# Side-chain changes in a minibinder against a DUF4286 family protein

The target was a DUF4286 family protein from Planctomycetota, possibly a single domain of it. Its site lay mainly on two helical stretches, Lys26 to Gly36 and Arg69 to Arg84, where small and hydrophobic residues such as Ala32, Cys35, Phe74 and Leu78 sat among polar ones such as Asp31, His73 and Glu81.

Target sequence: MPRVSYTVTATLPDQPTRLDFVRWLKQGHTDAVICGGAASVEIVVIEEPASPPMVQVRYVFPDRTAYDRYVQHFAPALRAEGLRMFGPEKGVSMSRHLGTIQ

The starting design, a 92-residue minibinder, faced this site with its first two helices.

Starting sequence: SSPEEAIEELAERLSADFVENAKKLLRRMRKEPPESRRRMLRGMMYMFRLMYEQMRENGGLSPEALKKFAEAFEEIFKEMEEVAEEGEEEEQ

Predicted complex (target, then binder):
């Protein structure tokens, strides 16, 4: 079964919020996604375009089954935390893309 | 059933799911470098905290639910100690 790419793109209102978001991702949140089945993660600060401030969090799952288990068992709690810490009331918006790695 | 009973049933399900996934993670950790193992342990503790907070927010925990959660945590913790010992040997 092919590997799966799961990417979260966050648009932040300013640089301080982006720095806080990266720190938060590093201090446990992405580790918990790895615990939930992701094989790897990359936290990418987007430099071009320079505005608006953006971060991509790029996860790889070993196969679709691993991703589906993550969504079933882990994602609800992690997404709720993300919304609480970095939701629209803080000027943050997020988009998500799921793909099959060729 | 009462609201308290529903909360206890939820706590038991969450604890069992956590243990099952933690055991799978521990088996993967045995083959990982030390830095990767520390990251995975941090992730496990992070998820444990979130699950515990979720159960507390959903109406508190009965003594029985707390006991089952504590037992699940101890089981996982013992396996973590075994992985840590194996990892030290493999690093040499």
């Amino acid at each position: 079964m092919p590997r799966v790419s799961y990417t979260v793109t966050a648009t932040l209102p300013d640089q301080p919020t982006r720095l806080d978001f990266v720190r938060w991702l590093k201090q446990g949140h992405t580790d918990a996604v790895i615990c939930g089945g992701a094989a790897s993660v990359e936290i990418v600060v987007i430099e071009e375009p320079a505005s608006p401030p953006m971060v991509q969090v790029r996860y790889v799952f070993p196969d679709r089954t691993a991703y589906d288990r993550y969504v079933q068992h882990f994602a609800p709690a992690l997404r709720a935390e993300g919304l609480r810490m970095f939701g629209p009331e803080k000027g943050v918006s997020m988009s998500r893309h799921l793909g099959t790695i060729q | 059933s009462s609201p308290e009973e529903a909360i206890e049933e939820l706590a038991e399900r969450l604890s069992a799911d956590f243990v099952e996934n933690a055991k799978k993670l521990l088996r993967r950790m045995r083959k990982e470098p030390p830095e990767s193992r520390r990251r995975m342990l941090r992730g496990m503790m992070y998820m444990f905290r979130l699950m515990y907070e979720q159960m507390r927010e959903n109406g508190g925990l009965s003594p029985e639910a707390l006991k089952k959660f504590a037992e699940a945590f101890e089981e996982i913790f013992k396996e973590m100690e075994e992985v840590a010992e194996e990892g030290e040997e493999e690093e040499q």

Every structure and change in binding described here was computed, and none was measured. Each candidate was made from the best design so far and compared with it. Mutations always refer to the binder.

## R39T and Y46R

Binder Arg39 formed a salt bridge with target Asp31, while Tyr46 lay against the target's Gly28 and His29 and hydrogen-bonded to Glu81. With both replaced, predicted affinity decreased, and no reliable binding mode emerged. Losing an ion pair and an aromatic surface together may have been responsible. The starting design was retained.

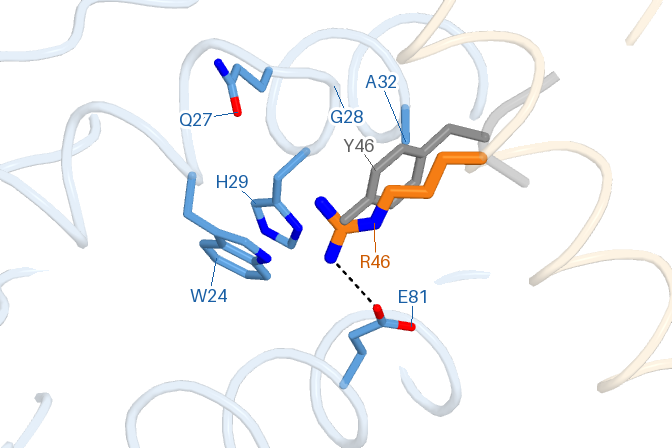
Y46R near target Gly28, His29 and Glu81, with the old side chain gray, the new one orange and target residues blue. Each close-up shows one of several predicted models, with close polar atoms joined by dashes; the discussion ignores those that don't recur across predictions.

## D17V and F18L

On the binder's first helix, Asp17 only grazed target His73, and Phe18 had no consistent contact. Predicted affinity increased greatly, making this candidate the best design so far. Val17 now packed against His73 and Leu18 against target Phe74, while binder Asn21 gained a hydrogen bond to the backbone of target Cys35. Aliphatic side chains probably suited these two rings, although the credit belonged to the pair.

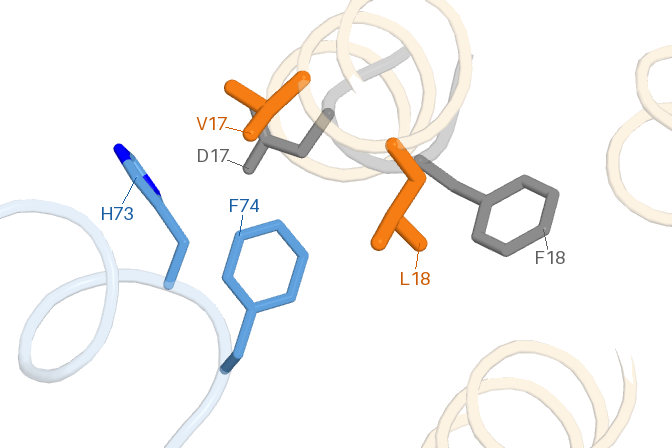
D17V and F18L beside target His73 and Phe74.

## Y46L, M47L and Q54R

On the second helix, Tyr46 now hydrogen-bonded to the target's Trp24 and Glu81 and touched Gly28, His29 and Ala32. Met47 met target Ala32, Phe74 and Leu78, and Gln54 met Ala77. The three mutations increased predicted affinity and were carried forward.

Leu46 covered Gly28 and Ala32, Leu47 contacted Cys35, Phe74 and Leu78, and Arg54 reached Pro76 as well as Ala77. Binder Arg42 also gained a hydrogen bond to the backbone of target Lys26 and packing against Gln27. A closer nonpolar fit may have outweighed the tyrosine's lost hydrogen bonds.

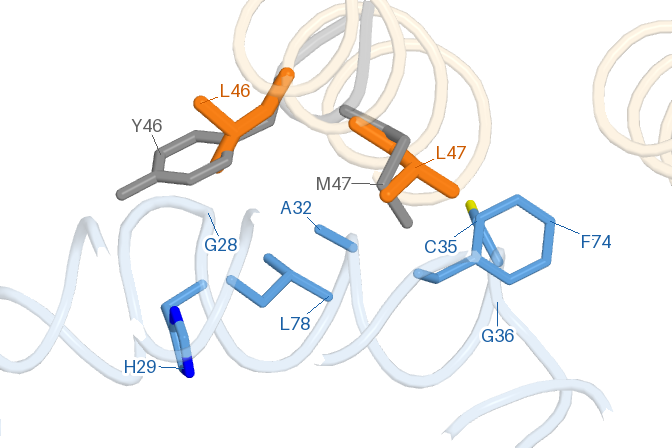
Y46L and M47L among target Gly28, Ala32, Cys35, Phe74 and Leu78.

## L25I, R39Y and L50M

Binder Leu25 rested on target Cys35, Arg39 by now only brushed Asp31, and Leu50 lay against Leu78 and Glu81. A large decrease in predicted affinity followed, and the candidate, which could not be placed with confidence, was dropped. Both leucine replacements remained hydrophobic, so shape may have mattered, but the tyrosine could equally have been at fault.

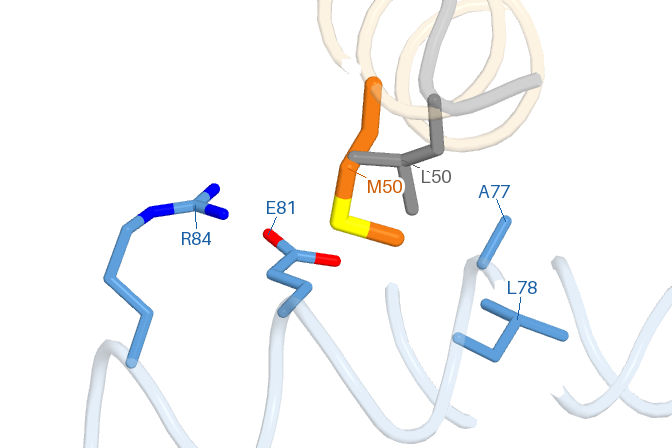
L50M, laid onto the earlier design's pose, near target Leu78 and Glu81.

## N21S and G43Y

Binder Asn21 hydrogen-bonded to the backbone of target Cys35 and packed on Phe74. Gly43 lay just within reach of the target's Gly28, Asp31, Ala32 and Cys35. Predicted affinity decreased sharply, leaving no dependable pose, and neither mutation was kept. A tyrosine probably lacked room where the helices approached so closely, and serine may have been too short to retain the hydrogen bond.

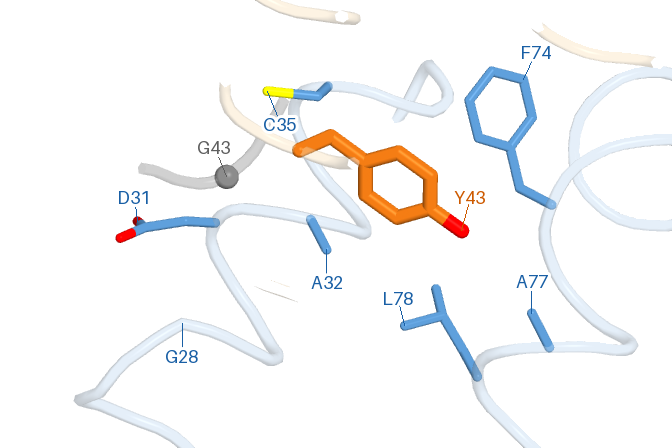
G43Y facing target Gly28, Asp31, Ala32 and Cys35.

## L25F and L46N

Two binder leucines were exchanged, Leu25 on target Cys35 and Leu46 over Gly28 and Ala32. This candidate was rejected after a large decrease in predicted affinity. Yet Phe25 reached target Ile34 as well as Cys35, Asn46 hydrogen-bonded to the Gly28 backbone, and binder Arg49 formed a salt bridge with Glu81. These gains may not have repaid the lost nonpolar cover at position 46, or the larger ring may have fitted poorly.

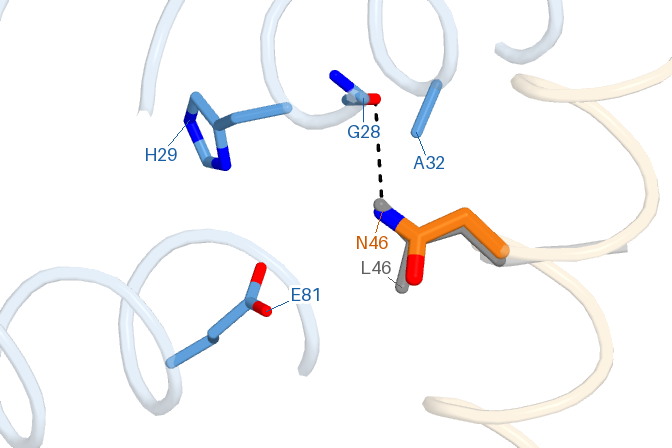
L46N near target Gly28, His29 and Ala32.

## V17I, L41Y and R54A

Binder Val17 touched target His73, Leu41 had no regular partner, and Arg54 lay across Pro76 and Ala77. Predicted affinity decreased, so the best design so far stood. Ile17 still met His73 and Tyr41 stayed clear of the target, but Ala54 lost both contacts. Shortening residue 54 was therefore the most visible explanation, though it was not tested alone.

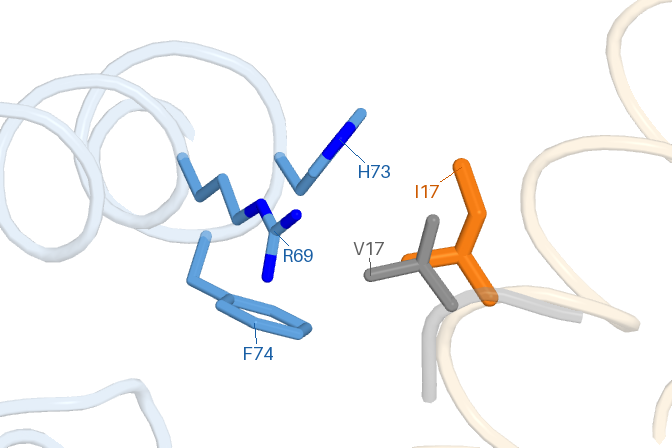
V17I beside target Arg69, His73 and Phe74.

## L18Y, R39W and L50I

Binder Leu18 packed against target Phe74, Arg39 skimmed Asp31, and Leu50 contacted Leu78 and Glu81. The mutations brought a steep decrease in predicted affinity and were discarded. No trustworthy complex was obtained. Two bulky rings may have crowded the interface, and isoleucine, branched close to the backbone, may have packed differently from leucine.

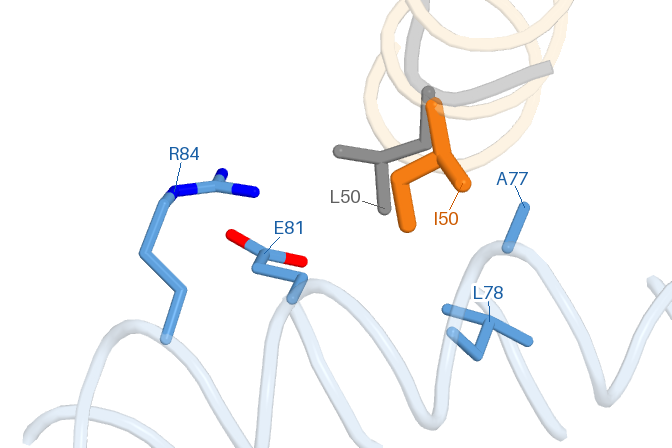
L50I, superimposed on the earlier design's pose, near target Ala77, Leu78 and Glu81.

## M40E, L46A and L47M

Binder Met40 lightly touched target Cys35, Leu46 covered Gly28 and Ala32, and Leu47 sat among Cys35, Phe74 and Leu78. Predicted affinity decreased markedly, the binding mode became uncertain, and the candidate was set aside. Methionine had occupied position 47 in earlier well-placed designs, so suspicion fell more on the small alanine or on a new charge beside Cys35.

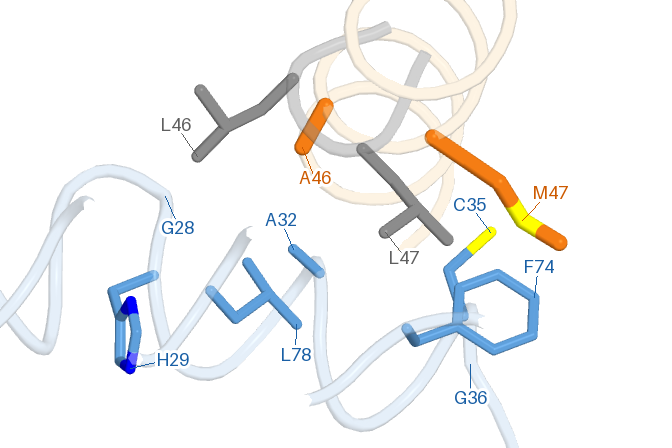
L47M and L46A near target Gly28, Ala32, Cys35, Phe74 and Leu78.

## R42K and M51Y

Binder Arg42 hydrogen-bonded to the backbone of target Lys26, packed along Gln27 and Gly28, and formed a salt bridge with Asp31. Met51 touched Phe74. The pair decreased predicted affinity and was not adopted.

Lys42 made no lasting contact. Tyr51, however, hydrogen-bonded to the target's His73 backbone and packed on His73, Phe74 and Ala77, while binder Arg39 paired with Asp31 and Leu47 reached Ala32. The loss thus suggested that lysine's charge could not replace arginine's broad guanidinium group, which can bind several partners at once.

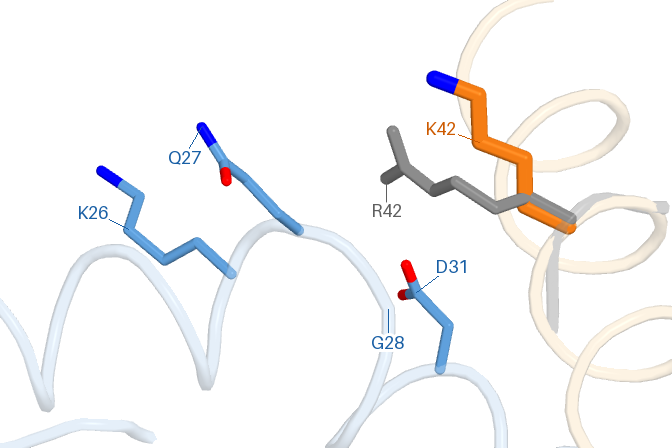
R42K beside target Lys26, Gln27, Gly28 and Asp31.

## L14Y, R28E and L47F

Binder Leu14 had only slight contact with target His73, as did Arg28 with Ile34 and Ala39, whereas Leu47 packed against Cys35, Phe74 and Leu78. Predicted affinity decreased greatly, with no credible pose, and the design stayed as it was. Phenylalanine may have been too bulky for the space at position 47, although the other ring or the charge reversal could have contributed.

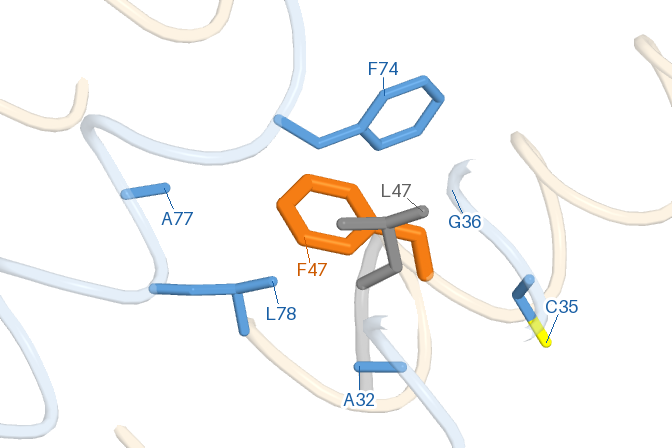
L47F among target Ala32, Cys35, Phe74 and Leu78.

## L14Q and L18M

Binder Leu14 sat at the margin of target His73, and Leu18 packed on Phe74. An increase in predicted affinity made this candidate the best design so far. Gln14 packed against His73 and hydrogen-bonded to both its side chain and its backbone, while Met18 only grazed Phe74. The amide, able to donate and accept hydrogen bonds, was the likelier source of the gain, but the mutations were not separated.

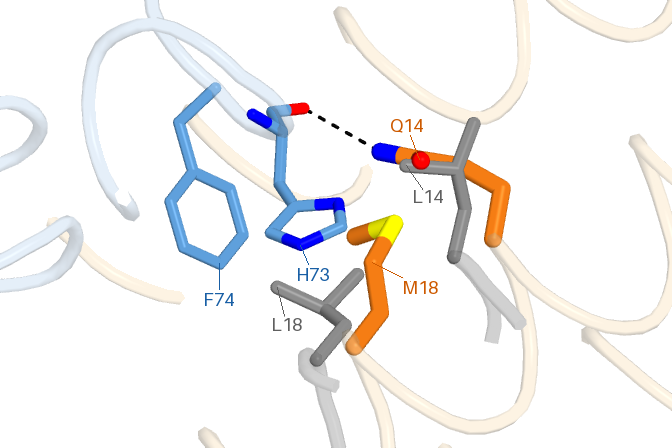
L14Q and L18M next to target His73 and Phe74.

## P3T and M44F

Binder Pro3 lay away from the interface, and Met44 rested against target Cys35. Predicted affinity was essentially unchanged, and neither mutation was carried forward. Thr3 found no partner, Phe44 touched Cys35 only lightly, and binder Arg28 gained a hydrogen bond to the backbone of target Ala39. These small differences may have offset one another.

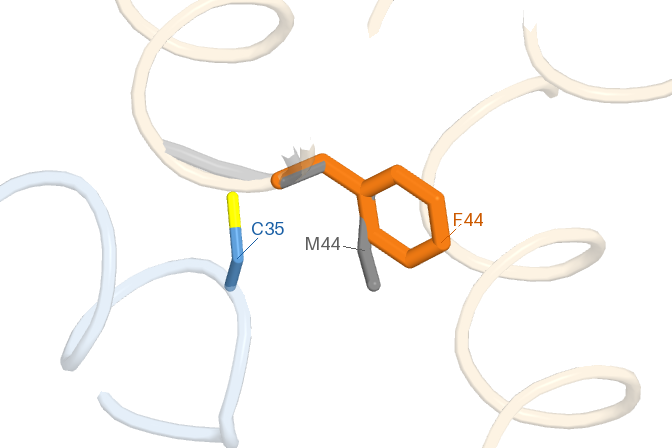
M44F beside target Cys35.

## A6Q, E9A and P33G

Binder Ala6 and Glu9, in the first helix, and Pro33, in a loop, had no sustained contact with the target. Replacing them left predicted affinity about level, and the best design so far was retained. The new residues also stayed off the target, which probably explained the result, although binder Val17 picked up a contact with target Phe74.

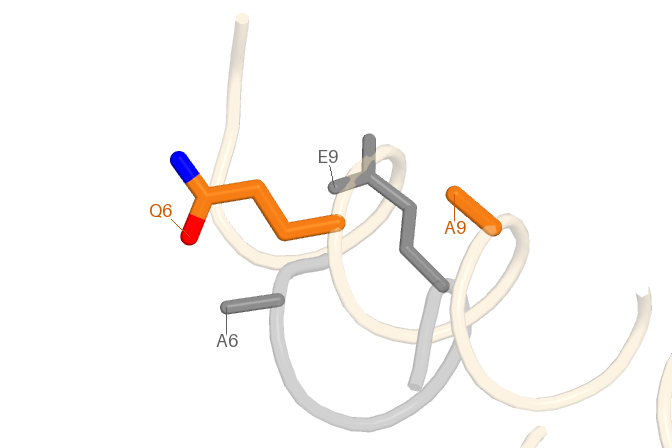
A6Q and E9A, with no target residue close enough to be drawn.

## V17N, R39I and L46I

Binder Val17 packed on target His73, Arg39 on Asp31, and Leu46 on Gly28 and Ala32. Predicted affinity decreased substantially, and the candidate, lacking a convincing pose, was abandoned. Asparagine restored polarity at position 17, Ile39 could not complement the aspartate's charge, and Ile46 altered the packing shape; any of these could have been responsible.

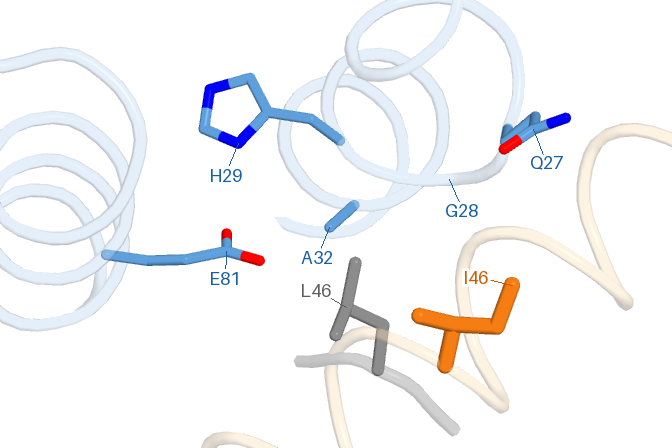
L46I, overlaid on the earlier design's pose, near target Gly28 and Ala32.

## R39A, R42P and R54K

Three binder arginines were replaced: Arg39 against target Asp31, Arg42 spanning Lys26, Gln27, Gly28 and Asp31, and Arg54 on Pro76 and Ala77. The decrease in predicted affinity was large, no pose could be assigned reliably, and the mutations were not kept. Both positive charges near Asp31 had been removed, and proline probably also distorted the second helix.

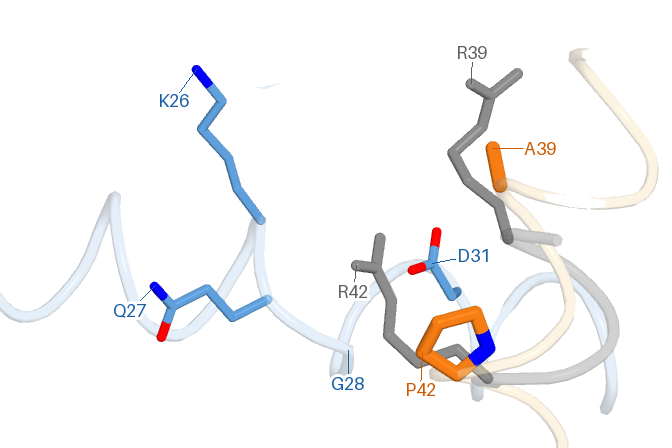
R42P and R39A, placed on the earlier design's pose, near target Lys26, Gln27, Gly28 and Asp31.

## The resulting design

The best design overall carried L14Q, D17V, F18M, Y46L, M47L and Q54R. Its predicted affinity was far higher than that of the starting design, and its interface was modelled with confidence.

Final sequence: SSPEEAIEELAERQSAVMVENAKKLLRRMRKEPPESRRRMLRGMMLLFRLMYERMRENGGLSPEALKKFAEAFEEIFKEMEEVAEEGEEEEQ

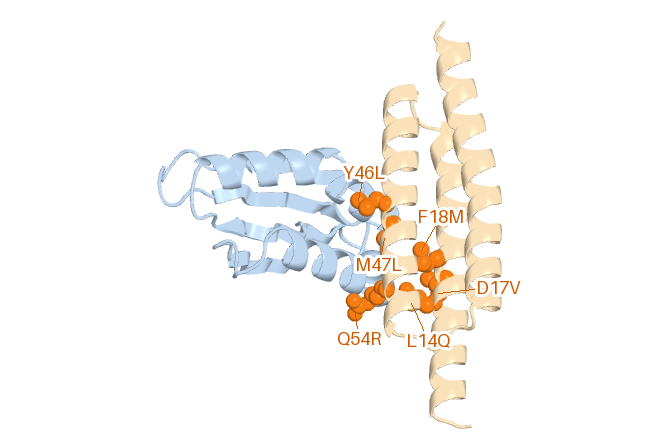
The whole final complex, with the target pale blue, the binder pale orange and side chains that differ from the start as orange spheres.

## What the target wants from a binder

Because mutations came in groups, preferences at single positions remained inferences. The predictions favored a core of medium-sized hydrophobic side chains: binder Leu46 over target Gly28 and Ala32, Leu47 among Cys35, Phe74 and Leu78, and Leu50 against Leu78 and Glu81. Binder Leu25 and Met44 covered Cys35, Met51 met Phe74, and Gly43 left room for close approach.

Around this core, the predictions favored amides at binder positions 14 and 21, hydrogen-bonding to target His73 and the Cys35 backbone respectively. They also favored valine at 17 against His73, leucine or methionine at 18 near Phe74, arginines at 39 and 42 beside Asp31, and arginine at 54 across Pro76 and Ala77.

The changes to avoid, judged by the candidates whose predicted affinity decreased, were aromatic rings at 43 or 47, small or polar replacements for Leu46, isoleucine for the interface leucines, and removal of the contacting arginines, even in favor of lysine. Additional contacts alone did not ensure a predicted gain, and mutations confined to positions away from the site made little difference.